# Mutational analysis of an antibody Fv against E18

Target E18: MDIVNKTVEKLQEELESCIQTLIKASVAANITQDIVVGNIVDRKLADLAKTHKLAVDYIEKVTGKNIDVVLAENTVLEAIEVE

Starting Fv, numbered sequentially along each chain: VH: QVQLQESGAELVRPGASVKLSCKASGYTITDYWMNWVKQRPGQGLEWIGNINPSKDTINYNQKFKDKATLTVDKSSNTAYIQLSSPTSEDSAVYYCTRQGLPFDYWGQGTTLTVSA VL: DIQLTQSPALMSASPGEKVTMTCSASSSVSFVYWYQQKPRSSPKPWIYLSSNLQSGVPARFSGSGSGTSYSLTISSMEAEDAATYYCQQELNWPVTFGGGTKLELK

In silico complex, binder last:
Amino acid sequence: MDIVNKTVEKLQEELESCIQTLIKASVAANITQDIVVGNIVDRKLADLAKTHKLAVDYIEKVTGKNIDVVLAENTVLEAIEVE
Amino acid sequence: QVQLQESGAELVRPGASVKLSCKASGYTITDYWMNWVKQRPGQGLEWIGNINPSKDTINYNQKFKDKATLTVDKSSNTAYIQLSSPTSEDSAVYYCTRQGLPFDYWGQGTTLTVSA
Amino acid sequence: DIQLTQSPALMSASPGEKVTMTCSASSSVSFVYWYQQKPRSSPKPWIYLSSNLQSGVPARFSGSGSGTSYSLTISSMEAEDAATYYCQQELNWPVTFGGGTKLELK
């Protein structure tokens, strides 16, 4: 029905927005070398990818990493080398 | 340390199928999606498609689906693009590039020239 | 397909001038990437996720924008900045690039 389809579309958009925000937070933590925050965010992203195809698709498109690597490492972005 | 080394320049006759290679070093090719990009002389960049070497999932730009075939040989850590039935419109530089944040490593490009 | 339109296609700037070029998307994207390309070289990653500089990119570069409108700015032009700059989106396949902005030293 039309209202169910619109509700599903809305929820998918909100999930995508949340995942994008988490990826931006992972990037910010990486740039500032905040390993604690980075690990928290990356673990959440990896957890979402265990149950949500939208998270798998978005993470792979943005990072290029195959999701099996992300799940094995619990890390979406590698640490930025400084100096 | 990550490097993508592409095969050398190719001169082919129209219709003679050609296969270009892209050898990855410094990482395991199955860990990342690989992309191919076309650039004609003095022109911009066109995405041809990508391949997930771990799962052999391939996505083509519709413009190239009847032209290009993407493959990977995991044992040699090498990606390939095969171009079928080349015409003068296929004369270009072909890049392989690893998908990361953004396309983070690019091959040096292979110049393909299709003779008249 | 999402079309990225870069403006201007060609521009020039004297050393020290502020440079701004734009990338307009035909529908909303979450972010763009930017690449620098010099003649006979492959594109180099320059700016990721719209506003983050790649390692080794001079601090005079910045990126901004959201939705359908993005820009790359050089606060003070230097000779080495002469190149062609491409924007890219990757969230809606096919992946698309802008037509490029060629920046020349005046």

All structures and binding effects are computational predictions, not experimental measurements.

## 1. Light Y48P

Light Y48P seems to diminish predicted affinity sharply relative to the starting design. This framework tyrosine rests against target V27, and the candidate cannot be placed reliably on E18. Proline removes the aromatic ring and may also distort the backbone next to CDR-L2.

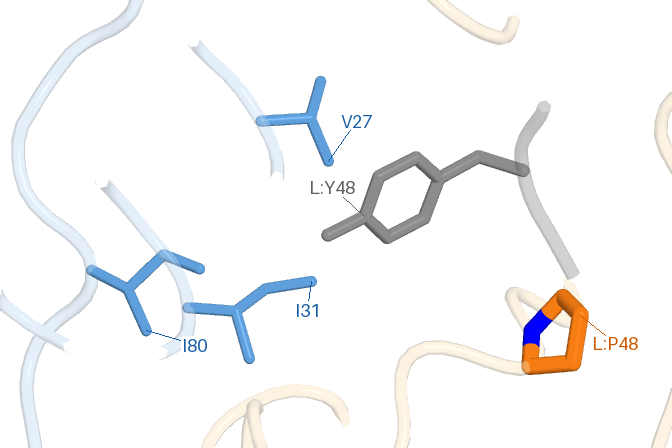
Light Y48P overlaid on the earlier pose, with the old side chain gray, the new one orange, and target V27, I31 and I80 blue. Only one of the repeated predictions is pictured each time, with dashes for its possible hydrogen bonds; the text follows the consensus of the predictions, so the two can differ.

## 2. Heavy Q99N/light S30T

For heavy Q99N/light S30T, the predicted outcome is a large loss of affinity. In the current lead, heavy Q99 of CDR-H3 hydrogen-bonds to the target K61 backbone and touches G64, while light S30 of CDR-L1 hydrogen-bonds to target Q20. Asparagine may fall short, or threonine may crowd its site, but the new binding geometry is uncertain.

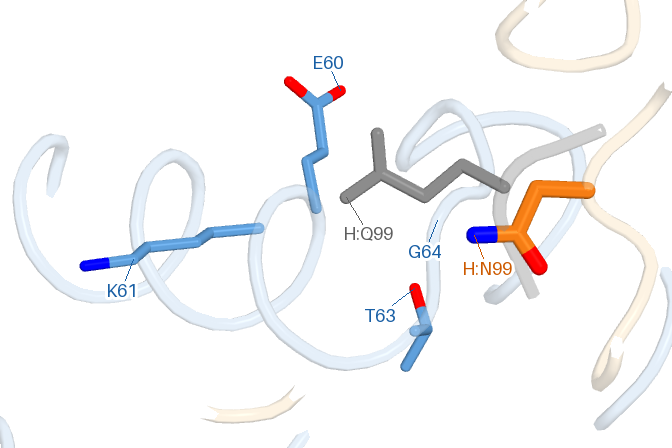
Heavy Q99N with target E60, K61, T63 and G64.

## 3. Heavy T30Y/G100Q

The computed affinity of heavy T30Y/G100Q comes out behind the current lead. The backbone of heavy T30 in CDR-H1 hydrogen-bonds to target N66, and heavy G100 in CDR-H3 grazes target V62, T63 and G64. No dependable complex emerges, perhaps because one of the larger side chains is hard to accommodate.

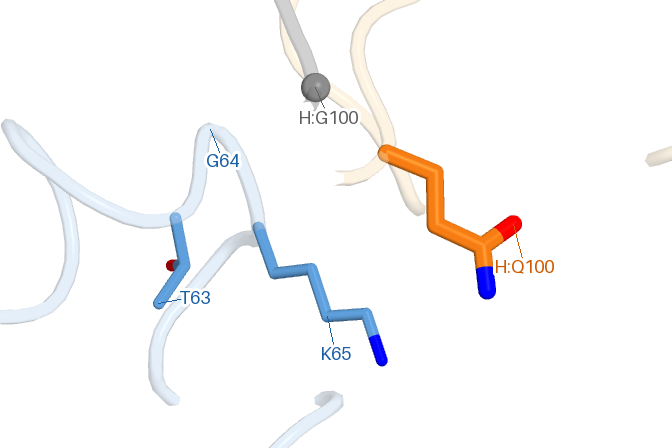
Heavy G100Q with target T63, G64 and K65.

## 4. Heavy N52G/P53A

Heavy N52G/P53A leads to a predicted affinity loss. In CDR-H2, heavy N52 hydrogen-bonds to target N66, whereas heavy P53 has no persistent partner. Removing the amide and the rigid proline could loosen the loop, although the new contacts are unresolved.

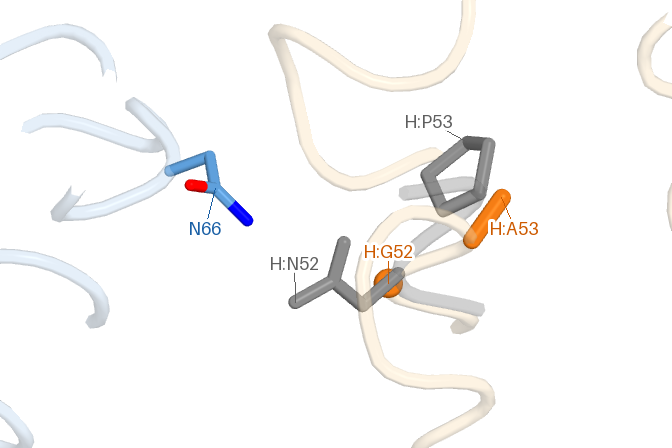
Heavy N52G/P53A with target N66.

## 5. Light N92D

With light N92D, the Fv is expected to bind much less strongly. This CDR-L3 asparagine makes no stable target contact, and the candidate has no reliable placement. The mutation adds negative charge at nearly constant size, but the contacts do not explain the loss.

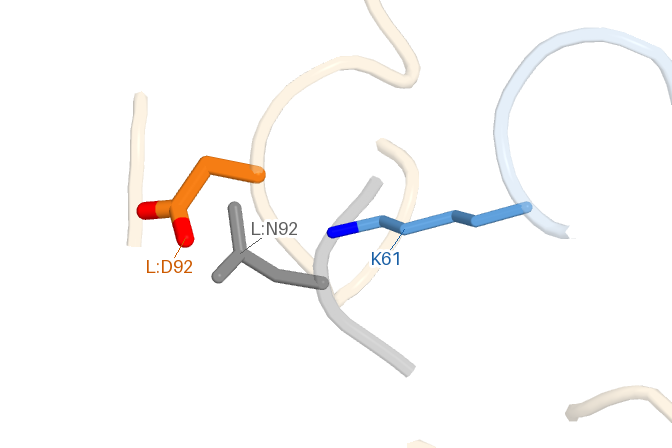
Light N92D with target K61.

## 6. Heavy Y32N

Taken on its own, heavy Y32N appears to strongly disfavor modelled binding. The CDR-H1 tyrosine lies against target G64 and K65 and hydrogen-bonds to E78. The candidate's orientation is uncertain, but asparagine is probably too small to span these residues.

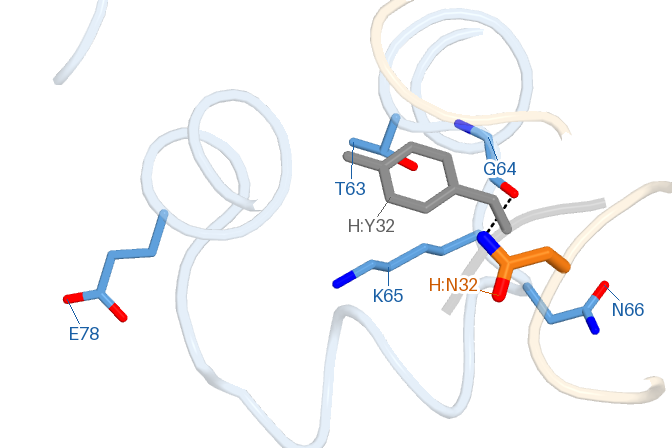
Heavy Y32N with target T63, G64, K65, N66 and E78.

## 7. Heavy L101N

Heavy L101N seems to diminish predicted affinity greatly. The CDR-H3 leucine makes a nonpolar contact with target V62, and no trustworthy complex is obtained without it. Asparagine is similar in size, so the likely cost is placing a polar amide against a hydrophobic surface.

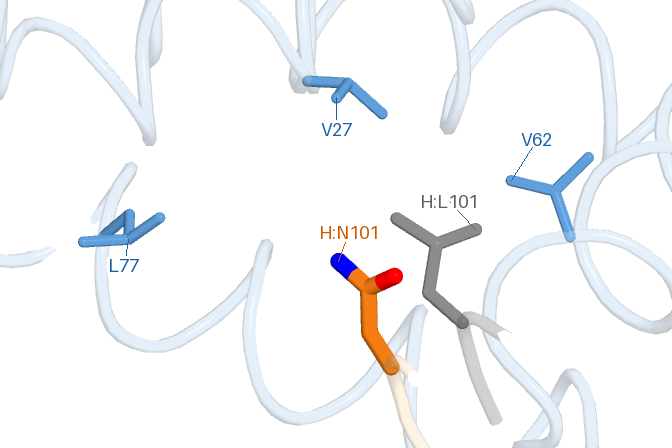
Heavy L101N with target V27, V62 and L77.

## 8. Heavy Y32S

For heavy Y32S, the prediction is a large loss of affinity. Serine keeps a hydroxyl but lacks the ring that covers target G64 and K65 and carries that group out to E78. The new interface is undefined, yet this result and heavy Y32N both suggest that a small polar residue is insufficient here.

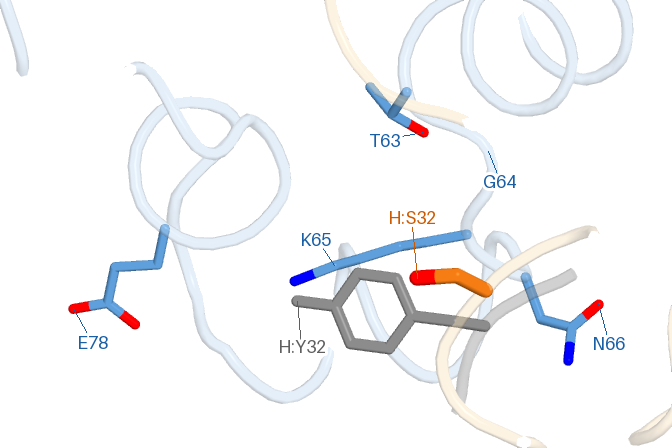
Heavy Y32S with target T63, G64, K65, N66 and E78.

## 9. Heavy W33A/Q99P

The computed affinity of heavy W33A/Q99P falls far behind the current lead, still the starting design. Heavy W33 in CDR-H1 hydrogen-bonds to target E60 and meets G64 through both packing and a backbone hydrogen bond. Alanine removes its ring, while proline removes the heavy Q99 amide beside target K61. Either could be responsible, and the candidate has no well-defined binding mode.

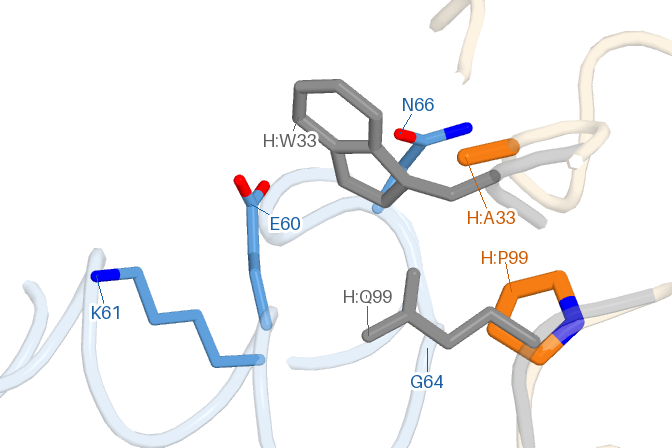
Heavy W33A/Q99P overlaid on the earlier pose, with target E60, K61, G64 and N66.

## 10. Heavy G100S/light W93Y

Heavy G100S/light W93Y yields a large predicted affinity gain and becomes the current lead. Heavy S100 only brushes target T63 and K65, and light Y93 in CDR-L3 rests on target K61 as the tryptophan did.

The larger changes lie elsewhere. Heavy L101 gains a backbone-to-backbone hydrogen bond with target T63, heavy Q99 packs against the same residue, and heavy K55 forms a salt bridge with target E60. Heavy Y32 gives up target G64 and E78, and heavy N52 loses its bond to target N66. The Fv may sit better around the end of the target helix, but neither mutation can be credited alone.

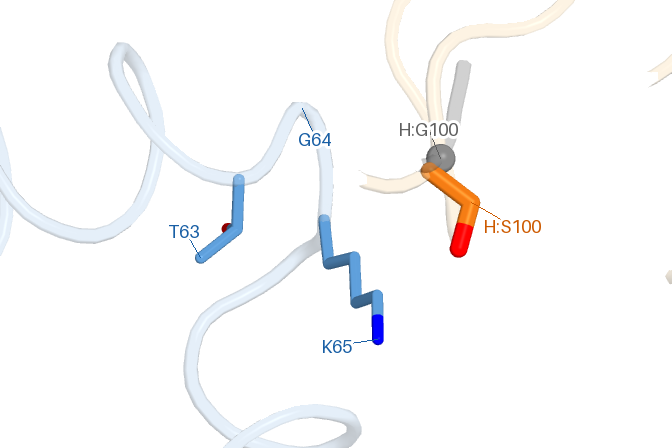
Heavy G100S with target T63, G64 and K65.

## 11. Light V32L/Q54A

With light V32L/Q54A, the Fv is expected to bind more strongly, and both mutations are carried forward. Neither position, in CDR-L1 and CDR-L2 respectively, touches E18 consistently before or after. Light F31 gains packing against target I23 and V62, and light L91 against V62, while light S30 and E90 lose packing against target Q20 and V62, respectively. The benefit may be indirect, through a better fit of neighboring hydrophobic side chains.

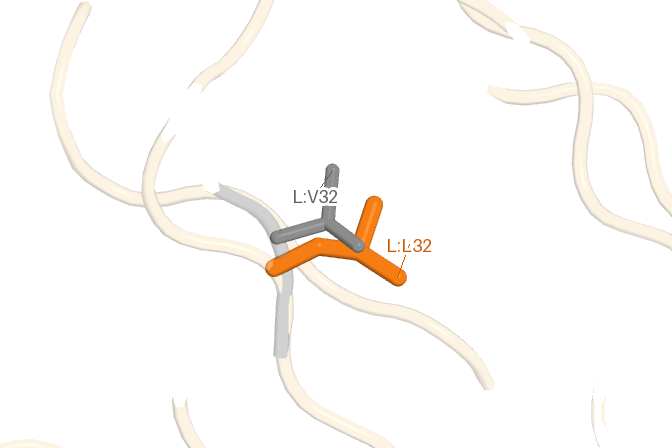
Light V32L, with no target residue near enough to draw.

## 12. Heavy T30Q/light F31Y

Taken together, heavy T30Q/light F31Y appears to disfavor modelled binding. Heavy position 30 only skims target N66 with either residue. Light Y31 in CDR-L1 keeps the phenylalanine's packing against target Q20, I23, K24 and V62 and adds a hydrogen bond to the Q20 backbone. However, light E90 replaces light L91 against target V62, possibly a poorer match for a nonpolar side chain.

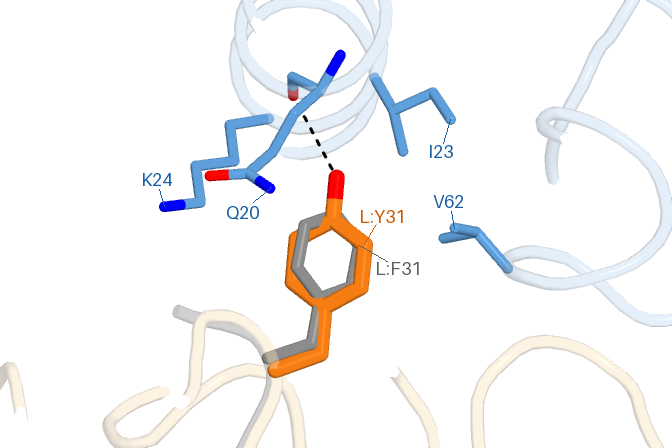
Light F31Y with target Q20, I23, K24 and V62.

## 13. Light F31Y

Light F31Y alone seems to diminish predicted affinity sharply. The tyrosine again bonds to the target Q20 backbone but now loses I23. Light L91 again leaves target V62, and light S30 loses its bond to target K24. Hydrogen bonds gained in CDR-H1 do not compensate. Both tyrosine candidates suggest that the hydroxyl disturbs a hydrophobic cluster, a penalty that heavy T30Q may soften.

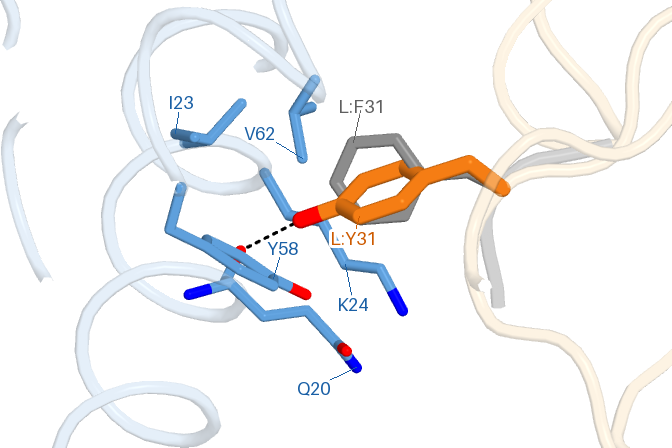
Light F31Y with target Q20, I23, K24, Y58 and V62.

## 14. Light N52F

For light N52F, the predicted outcome is essentially unchanged affinity, and the current lead stays. In CDR-L2, the asparagine touches target I31, while phenylalanine also covers V27 and A28. Heavy W33 gains packing too, but heavy W33 and Q99 lose hydrogen bonds to the target backbone at E60 and V62, respectively. These changes may cancel.

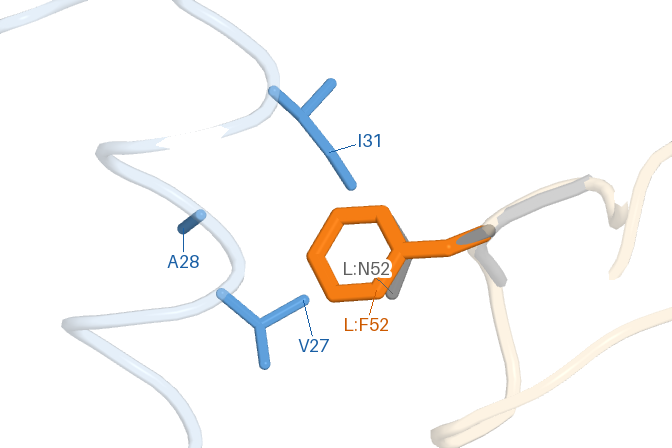
Light N52F with target V27, A28 and I31.

## 15. Heavy W33S/L101Y

The computed affinity of heavy W33S/L101Y comes out far behind the current lead. Heavy W33 and L101 pack against target G64 and T63, respectively, and each pairs with its partner's backbone. Serine may leave a gap, or tyrosine may overfill the leucine site. The candidate gives no credible complex, and the effects cannot be separated.

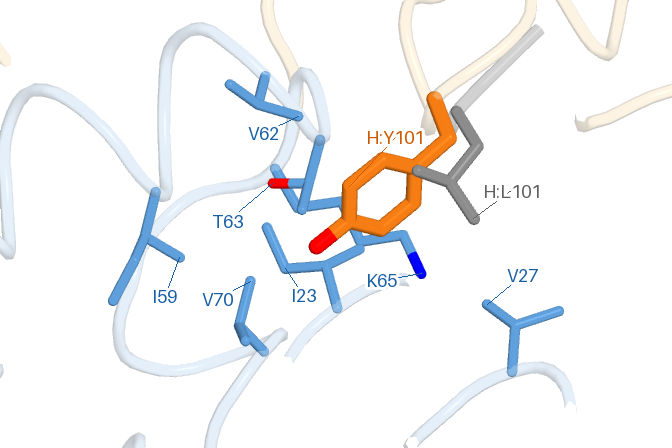
Heavy L101Y overlaid on the earlier pose, with target residues including I23, V27, V62 and T63.

## 16. Heavy K55T/light E90L

Heavy K55T/light E90L gives approximate parity in predicted affinity and is not retained. Threonine removes the CDR-H2 salt bridge to target E60, and light position 90 in CDR-L3 remains in marginal contact with target K61. Hydrogen bonds rearrange elsewhere, with heavy N52 replacing heavy S54 at target N66, for example. The salt bridge appears dispensable, at least in this combination.

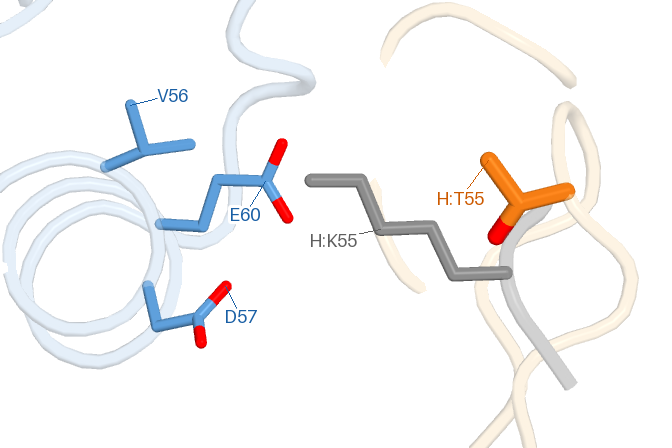
Heavy K55T with target V56, D57 and E60.

## 17. Heavy W33F

With heavy W33F, the Fv is expected to bind more strongly, and this candidate becomes the current lead. Phenylalanine gives up the tryptophan's hydrogen bond to the target E60 backbone, keeps the packing and backbone pairing with G64, and adds packing against E60 and K61. Heavy Y32 also gains target V69, while heavy Q99 loses its bond to target V62. The smaller ring probably fits more closely against the aliphatic parts of the charged target residues.

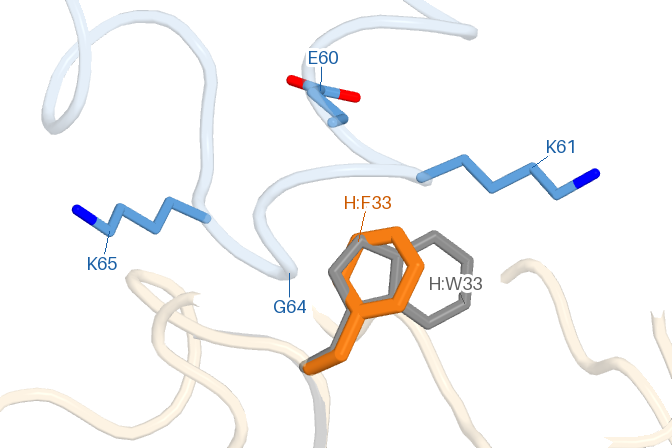
Heavy W33F with target E60, K61, G64 and K65.

## 18. Heavy D31E

Taken on its own, heavy D31E appears roughly neutral for modelled binding and is not kept. Either acidic residue in CDR-H1 pairs its backbone with that of target N66 and rests against V69. The extra methylene probably matters little because the hydrogen bond does not involve the side chain.

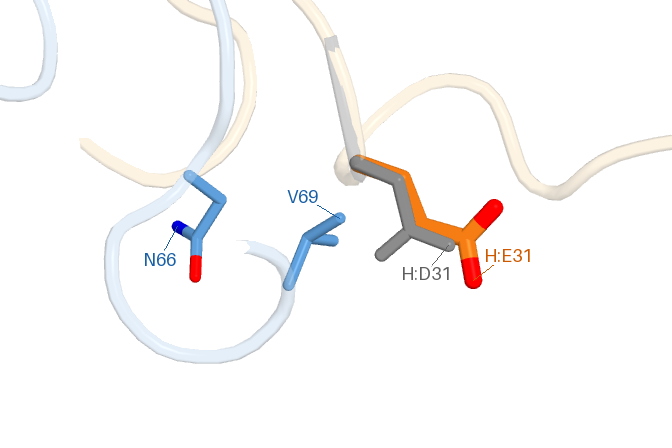
Heavy D31E with target N66 and V69.

## Final design and target preferences

The best design carries heavy W33F/G100S and light V32L/Q54A/W93Y, and is predicted to bind far more strongly than the starting Fv.

Final sequence: VH: QVQLQESGAELVRPGASVKLSCKASGYTITDYFMNWVKQRPGQGLEWIGNINPSKDTINYNQKFKDKATLTVDKSSNTAYIQLSSPTSEDSAVYYCTRQSLPFDYWGQGTTLTVSA VL: DIQLTQSPALMSASPGEKVTMTCSASSSVSFLYWYQQKPRSSPKPWIYLSSNLASGVPARFSGSGSGTSYSLTISSMEAEDAATYYCQQELNYPVTFGGGTKLELK

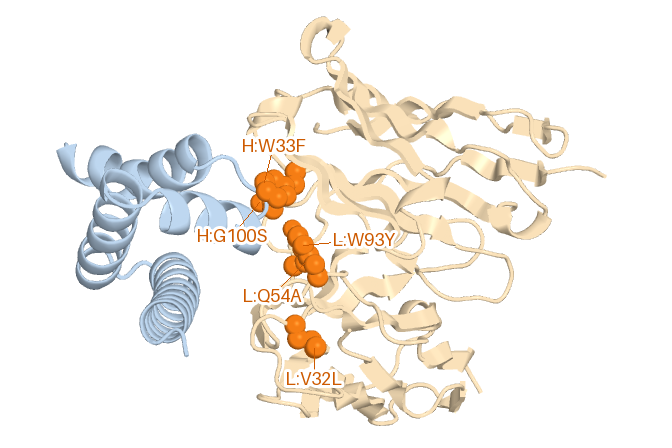
The final complex, with E18 pale blue, the Fv pale orange and side chains that differ from the start as orange spheres.

The predictions favor a heavy chain that grips the target backbone where a helix turns into a loop, with heavy L101, F33 and D31 hydrogen-bonding to target T63, G64 and N66, respectively. They prefer leucine to a polar amide at heavy 101, phenylalanine to tryptophan at heavy 33, and tyrosine to small polar residues at heavy 32. Either acid suits heavy 31. Heavy Q99 packs against target T63 and G64, although its replacements are tested only in pairs.

On the light chain, the predictions favor hydrophobic packing on the target helices, with light F31 against target I23 and V62, light L91 against V62, and light L49 against V27. Light Y93 over target K61 is supported jointly with a small serine at heavy 100, and the noncontacting light L32/A54 is likewise supported as a pair.

The predictions argue against shrinking the CDR-H1 aromatics to small side chains, and against tyrosine at light 31, proline at light 48 and aspartate at light 92. An added hydrogen bond or a wider contact does not by itself raise predicted affinity, and preserving the surrounding fit appears to matter more.